Substitutions in an antibody Fv against a bacterial glycine cleavage system H protein

Target sequence: MNKLNFPPDLLYHPEHLWVRRLEDGLALIGVSDFAQDQLGKVVYIDLPQPDDAVEAGREMGAIESAKSVSDLIAPLSGVVVEVNAALDQDPSPLNADPYGQGWIAKIRPSQPEELDALLPVHEYLRRIQ

Starting Fv, heavy and light variable domains: VH: DVQLQESGPGLVKPSQSLSLTCSVTGYSITSDYLWNWIRQFPGNKLEWMGYINYEGNVEYNPSLKNRVSITRDTSKNQFFLKLNSVTAEDTARYYCTRWRNGLDYWGQGTLVTVSA VL: DIVMTQSQKFMSTSVGDRVSITCKASQNIYGNLAWYQQKPGQSPKLLIYSADDRATGVPDRFTGSGSGTDFTLTINNMKSEDLADYFCQQWSGIPWTFGAGTKLELK

Predicted starting complex, target first:
């Protein structure tokens, strides 16, 4: 797949995660299309667990591909409320549908001001050029 | 089931302000997505004017030189366009639209003529 | 500004034809491209988003392709209801910009 897509209605982290703020104040997160392309075929993801505390900029899990193992960096500080447990059995949506079925976790933000530091799509794209 | 409808004056005098309302039904403008104003000039050229997102943050077309303002009234599920200091070059059909995987819902558009 | 060029302003076609409409971006926009159809007196209608994903309710005779700078909307088995203006649009940069449009006409 040579096409990379970057929805304009998401926020992006420099470590190549996207964030979507949900109606109930939770934040849905996953890896950007750039990240999944750089990783290659994902074979395993070490997901966080519900009730885990996470800190912005710190690892919250890991992603293993045929090429390497990469840290999953938390884009926000908070508490994990839900994870996409389907990725334990089949991580391929991380590559095939990173913004949809490849979602990783829902976080309840503890420091909402951190959302203001995330990048709009046009700023993120300038960084990955 | 989502509908957007523009309303406002169809005739505006030069140097005055153009003010339009977009009324949204079937979806709350505070729930998600980007809520846009787009205009179409005579000759069919389309120009994106800006959006207000579900959190109330705005992004504007830089070419409008701070003449444009987009605001909202969440209690009425409406968002607004104000364009200051209009000239005949602002004569266009004005649309409000939603961004979700493309501009998926458009109002019918309202013609605004700027004439002395 | 990212300039979106639709080099053909008019295309003559016949019912049943395969039609390809092109759009070229002045810089890499990845897959951040949509196609819209506009019939006389109507609002634009979303056909394709993210370069090749069909919007809900759009017939499978409409296909999008391309990435980077060169994009194509293809209509297989052209029908009379497909006579319209077609616009491409990017969202990689601010401002968002549209192509000038391609009008399909009968031969």
């Amino acid at each position: 797949m040579n096409k990379l897509n970057f929805p304009p209605d998401l926020l992006y982290h420099p470590e190549h995660l996207w964030v979507r703020r949900l109606e109930d104040g939770l934040a849905l997160i996953g890896v950007s299309d750039f990240a999944q392309d750089q990783l290659g075929k994902v074979v395993y993801i070490d997901l966080p667990q519900p009730d885990d505390a996470v800190e912005a900029g710190r690892e919250m899990g890991a992603i293993e591909s045929a090429k390497s193992v990469s840290d999953l960096i938390a884009p926000l500080s908070g508490v994990v409320v839900e994870v996409n447990a389907a990725l334990d059995q089949d991580p391929s949506p991380l590559n095939a549908d990173p913004y949809g079925q490849g979602w990783i976790a829902k976080i309840r933000p503890s420091q909402p001001e951190e959302l203001d530091a995330l990048l709009p799509v046009h700023e993120y794209l300038r960084r990955i050029q | 089931d989502v509908q957007l409808q523009e309303s406002g004056p169809g005739l505006v005098k030069p140097s005055q302000s153009l003010s339009l309302t977009c009324s949204v039904t079937g979806y709350s403008i505070t729930s998600d997505y980007l809520w846009n104003w787009i205009r179409q000039f005579p000759g069919n050229k389309l120009e994106w004017m800006g959006y207000i997102n579900y959190e109330g943050n705005v992004e504007y077309n830089p070419s409008l030189k701070n003449r444009v303002s987009i605001t909202r009234d969440t209690s009425k599920n409406q968002f607004f366009l104000k364009l200051n200091s209009v000239t005949a070059e602002d004569t266009a059909r004005y649309y409000c639209t939603r961004w979700r995987n493309g501009l998926d819902y458009w109002g019918q558009g309202t013609l605004v003529t700027v004439s002395a | 500004d990212i300039v979106m060029t639709q080099s053909q302003k008019f295309m003559s076609t016949s019912v049943g034809d395969r039609v390809s409409i092109t759009c070229k971006a002045s810089q890499n926009i990845y897959g951040n491209l949509a196609w819209y159809q506009q019939k006389p007196g109507q609002s634009p209608k979303l056909l394709i988003y993210s370069a090749d994903d069909r919007a809900t309710g759009v017939p499978d005779r409409f296909t999008g392709s391309g990435s980077g700078t060169d994009f194509t909307l293809t209509i297989n088995n052209m029908k009379s209801e497909d006579l319209a203006d077609y616009f491409c649009q990017q969202w990689s940069g601010i401002p968002w910009t549209f192509g000038a449009g391609t009008k399909l006409e009968l031969k």

The site on the H protein was built mainly from its N-terminal loop, K3 to D9, flanked by a strand carrying R21 and a C-terminal helix carrying H122 and L125. In the starting model, the light chain covered the beginning of the loop and the helix, while the heavy chain reached D9 and the strand. Side chains from both surrounded P8. Antibody residues are always marked heavy or light here, and all others belong to the target. Numbering is sequential along each chain and follows no antibody scheme.

All structures and outcomes were computed predictions, with no experimental check. Each mutant was compared with the parent sequence, meaning the best design up to that point.

1. Light I29V came out ahead in the prediction and became the parent sequence. This CDR-L1 position made no steady contact with the target as either isoleucine or valine. The contact that changed was on the other chain, where heavy D32 gained a salt bridge to target R20. A slightly smaller side chain may have let the loop, and with it the Fv, settle differently against the target, but the contacts did not show how the two changes were connected.

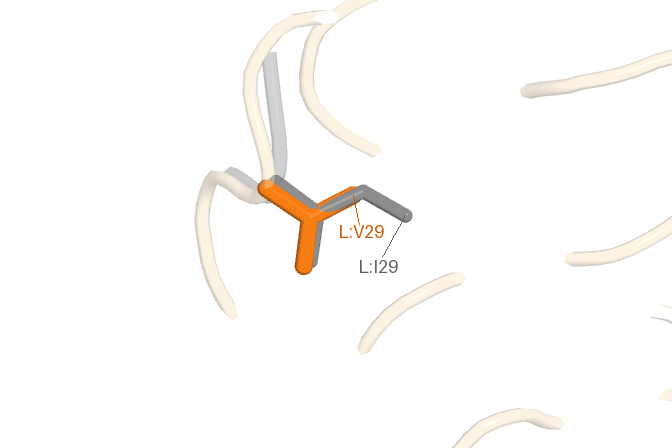
Light I29V, with the old side chain in gray and the new one in orange; target residues, blue in the close-ups, were too distant to be drawn here. Throughout, dashed lines are the polar contacts of just the one model drawn; only those that persist from model to model count as bonds in the text.

2. With heavy Y51R, predicted affinity was much lower, and the substitution was dropped. The tyrosine, in CDR-H2, only grazed target P8, and the arginine did the same, so direct contacts did not explain the loss. One possibility is that the aromatic ring supported the antibody side chains around P8, and that a flexible, charged group fitted poorly in such nonpolar surroundings.

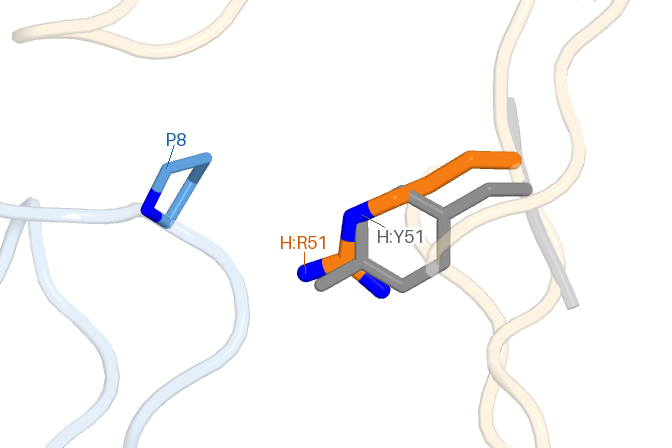
Heavy Y51R, shown with target P8.

3. Light G31A left predicted affinity about where it was, so the glycine stayed. This CDR-L1 residue formed a backbone-to-backbone hydrogen bond with target L4. Alanine preserved that bond and added some packing against target K3. There was apparently room for a methyl group, but resting it against a flexible lysine seemed to be worth little.

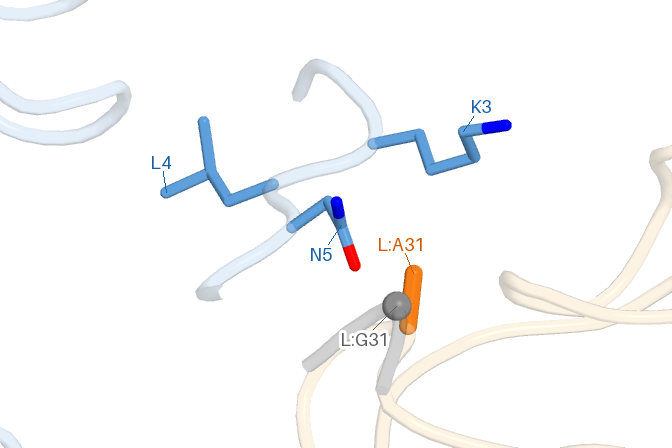
Light G31A, with K3, L4 and N5 of the target.

4. The calculation was essentially indifferent to light S92A, and the parent sequence was kept. Serine and alanine at this CDR-L3 position both made only glancing contact with H122 and L125 on the target helix. The hydroxyl had no hydrogen bond to the target to lose, which probably explains why it could be removed so cheaply.

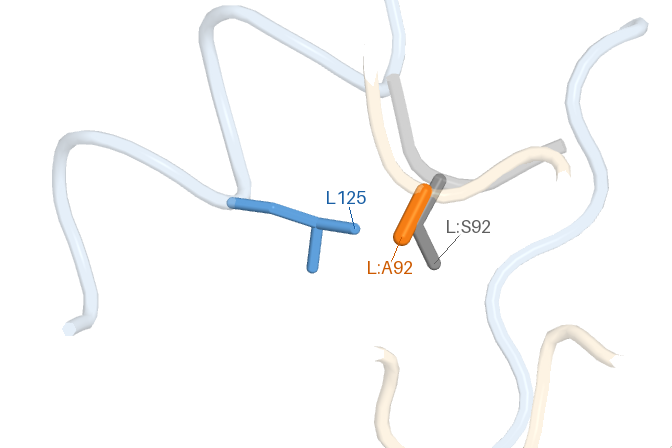
Light S92A, shown with target L125.

5. Light S50Q was strongly disfavored by the calculation and was not kept. In the parent sequence, the backbone of this CDR-L2 serine made a hydrogen bond to target K3. Glutamine lost that bond and lay against target N5 instead. Since glutamine has the same backbone atoms as serine, the likely problem was its longer side chain, which may have pushed CDR-L2 and the target's N-terminal segment out of alignment.

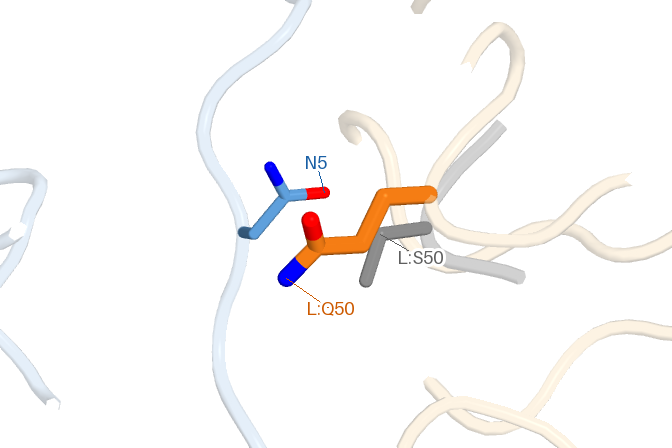
Light S50Q and target N5.

6. Light G93S came out far behind in the prediction and was discarded. The glycine, in CDR-L3, just brushed target H122. The serine mutant could not be placed on the target with confidence, so there were no reliable new contacts to compare. Glycine allows backbone angles and close approaches that are difficult for other residues, and either could have mattered here, though that remains a guess.

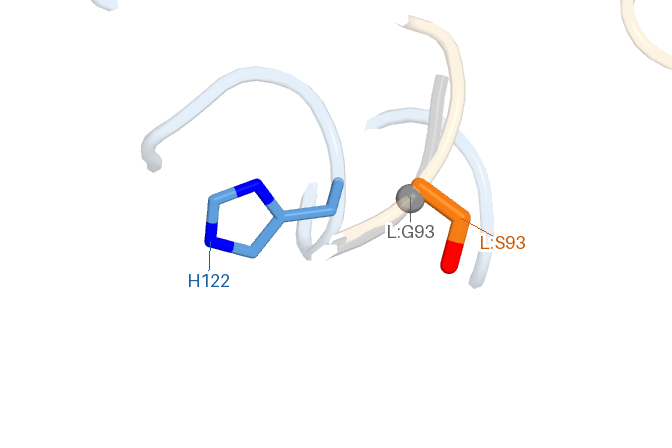
Light G93S, drawn with target H122.

7. Light Y30N was expected to hurt binding badly, so the tyrosine remained. From CDR-L1, its ring lay against target L4, F6 and L125, a hydrophobic patch where the N-terminal loop met the helix. With asparagine, the modelled binding arrangement was too uncertain to interpret. A short polar amide would be a poor cover for leucine and phenylalanine side chains, which makes lost hydrophobic packing a reasonable inference.

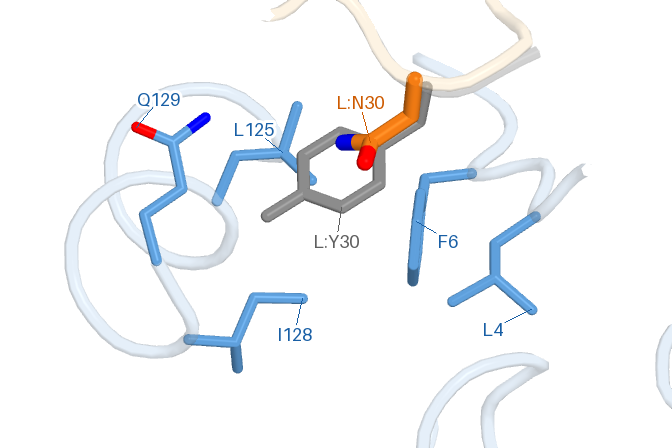
Light Y30N, with target L4, F6, L125, I128 and Q129.

8. Predicted affinity was lower for light N32T, which was set aside. The CDR-L1 asparagine both packed against target F6 and hydrogen bonded to its backbone. Threonine kept the packing but lost the bond, presumably because its shorter, branched side chain could not put a polar group in the same place. Light S50 picked up a hydrogen bond to target N5, but that apparently did not make up the difference.

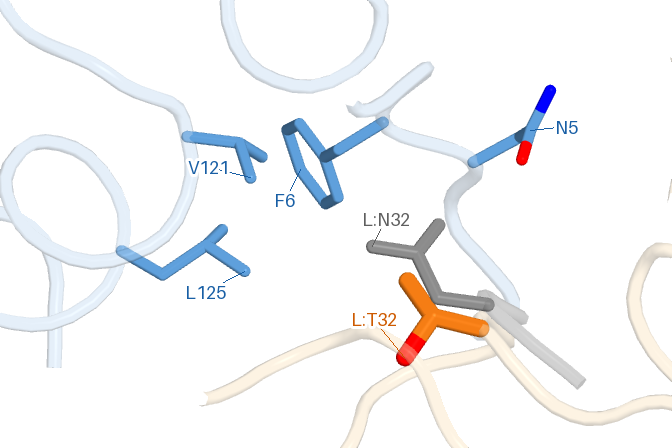
Light N32T, with N5, F6, V121 and L125 of the target.

9. Heavy E55Y was strongly favored by the calculation and joined light I29V in the parent sequence. The CDR-H2 glutamate had packed against target R21 and formed a salt bridge with it. Tyrosine gave up the salt bridge and kept the packing. An exposed salt bridge often yields little net benefit, because both charges must shed water to form it, whereas an aromatic ring offers arginine a broad surface and possibly a cation-pi interaction. That is a plausible reading, although the contacts alone did not account for so large a gain.

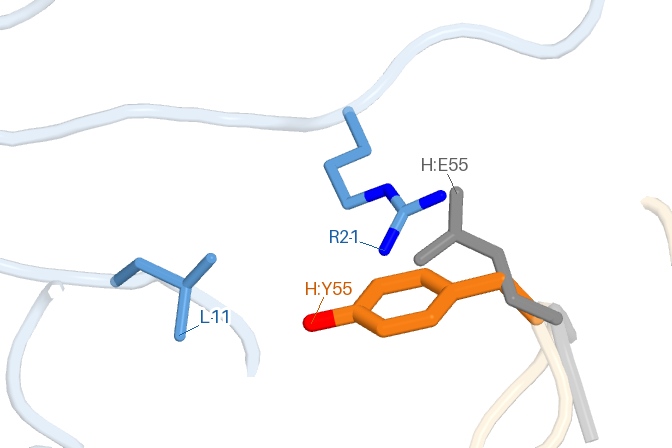
Heavy E55Y, shown with target L11 and R21.

10. Heavy Y54V gave a much lower predicted affinity than the new parent sequence and was rejected. This neighboring CDR-H2 tyrosine had rested against target R21 and hydrogen bonded to its backbone, while valine made no lasting contact with the target. Heavy Y55 took up a hydrogen bond to the R21 backbone, but across the interface the backbone bond from light S50 to target K3 disappeared. Valine was probably too short to reach the strand, and the distant change suggested that the whole Fv had shifted a little.

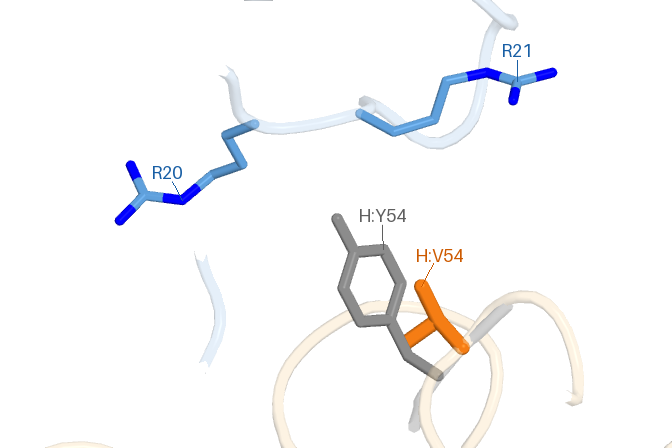
Heavy Y54V, with target R20 and R21.

11. Light Y30N, now made in the parent sequence containing heavy Y55, came out behind in the prediction and was again dropped. This time the contacts could be read: asparagine still touched target F6 but had lost the tyrosine's packing with L4 and L125. That supported the idea that the patch needed a large ring to span it. The penalty was smaller than in mutant 7, perhaps because heavy Y55 helped hold the complex in place.

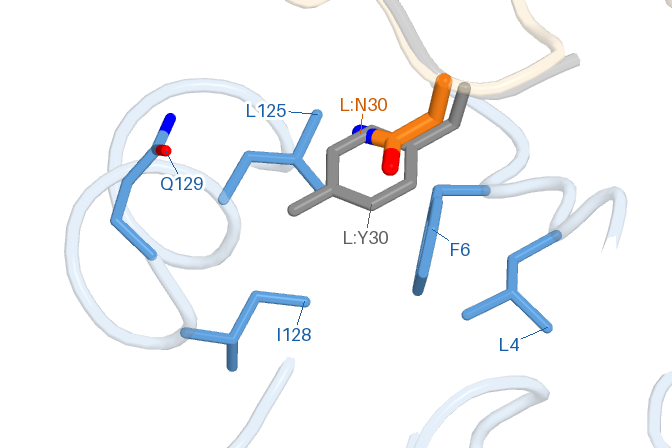
Light Y30N in the heavy Y55 background, with target L4, F6, L125, I128 and Q129.

12. Light I94L finished about level with the parent sequence in the prediction and was not adopted. Both isomers packed against target H122 from CDR-L3, so the position of the branch seemed unimportant. Heavy W99, in CDR-H3, lost its contact with target D9 at no evident cost.

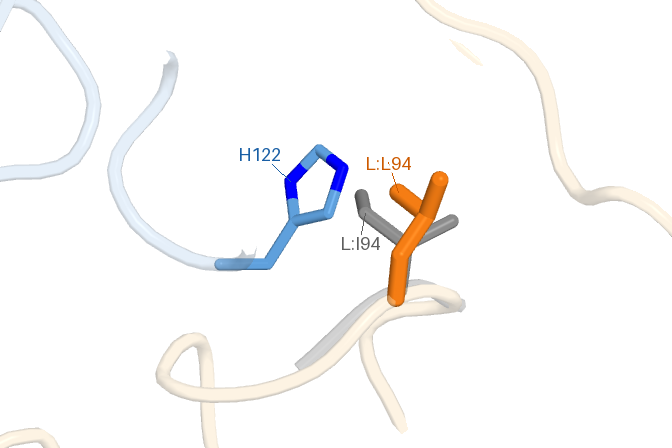
Light I94L and target H122.

13. Repeating light S92A with heavy Y55 present made no appreciable difference to predicted affinity, and serine was retained. As before, either residue only skimmed target H122 and L125. Getting the same result in both backgrounds suggested that the hydroxyl contributed little at this edge of the interface.

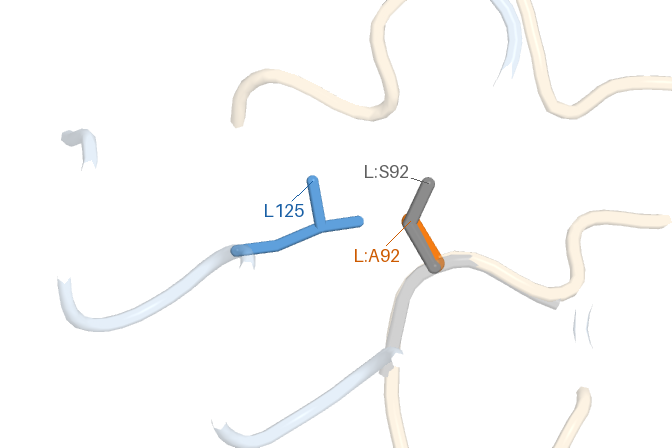
Light S92A in the heavy Y55 background, with target L125.

14. Heavy L34S was expected to hurt considerably, and the leucine stayed. This CDR-H1 side chain had packed against target P8 and D9, whereas serine had no persistent contact with the target. The heavy W99 contact with D9 and the light S50 backbone bond to K3 were lost as well. Mutant 12 had tolerated losing that same tryptophan contact, so the more likely cause was the gap left beside P8 when a bulky nonpolar group became a small polar one, along with any repositioning that followed.

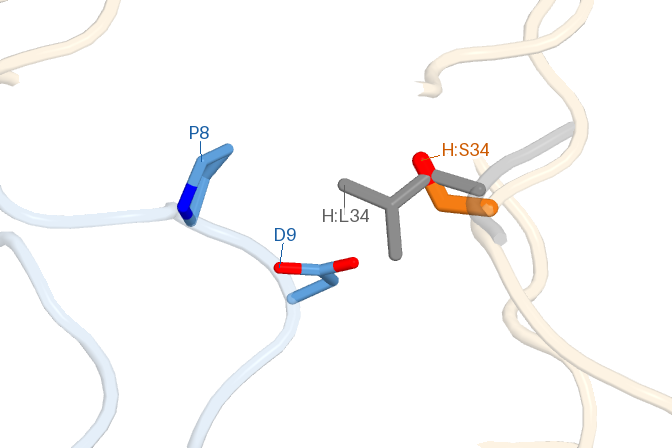
Heavy L34S, shown with target P8 and D9.

The best design overall was mutant 9, which carried light I29V and heavy E55Y. Its predicted affinity was much higher than that of the starting Fv, and its interface was modelled with confidence.

Final sequence: VH: DVQLQESGPGLVKPSQSLSLTCSVTGYSITSDYLWNWIRQFPGNKLEWMGYINYYGNVEYNPSLKNRVSITRDTSKNQFFLKLNSVTAEDTARYYCTRWRNGLDYWGQGTLVTVSA VL: DIVMTQSQKFMSTSVGDRVSITCKASQNVYGNLAWYQQKPGQSPKLLIYSADDRATGVPDRFTGSGSGTDFTLTINNMKSEDLADYFCQQWSGIPWTFGAGTKLELK

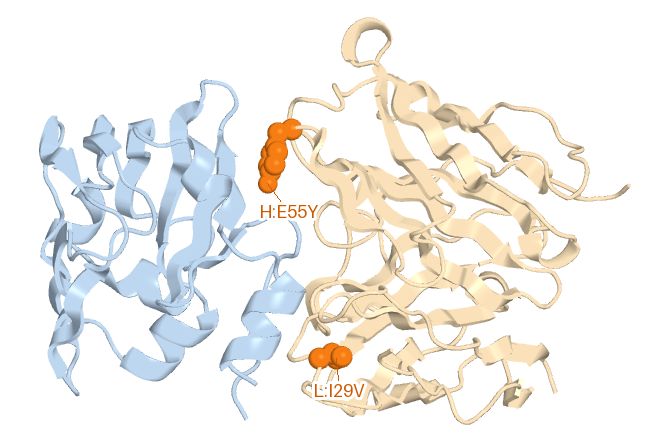
The whole final complex, with the target in pale blue, the Fv in pale orange, and the side chains introduced by light I29V and heavy E55Y as orange spheres.

For a binder to this site, the predictions favored large nonpolar or aromatic side chains at the main contact points. Target R21 was best served by tyrosines at heavy 54 and 55, with a ring preferred at heavy 55 even over a complementary charge. At target P8 and D9, leucine at heavy 34 was strongly preferred to serine, and the patch of L4, F6 and L125 favored tyrosine at light 30. Heavy W99, light W91 and light W96 also packed around P8, while heavy D32 and light D52 formed salt bridges with target R20 and K3, respectively. Those positions were never substituted, so their individual importance was untested.

Along the target's N-terminal loop, the calculation favored small residues with well-placed hydrogen bonds: asparagine at light 32, serine at light 50, and either glycine or alanine at light 31. Valine was preferred to isoleucine at light 29, away from direct contact, and the conservative substitutions at light 92 and 94 were neutral. The changes to avoid, by these predictions, were shrinking heavy L34, heavy Y54 or light Y30, trading the light N32 amide for threonine, and lengthening light S50 to glutamine. The predictions also argued for keeping heavy Y51 and light G93, where the replacements tried were costly even though the original residues hardly reached the target.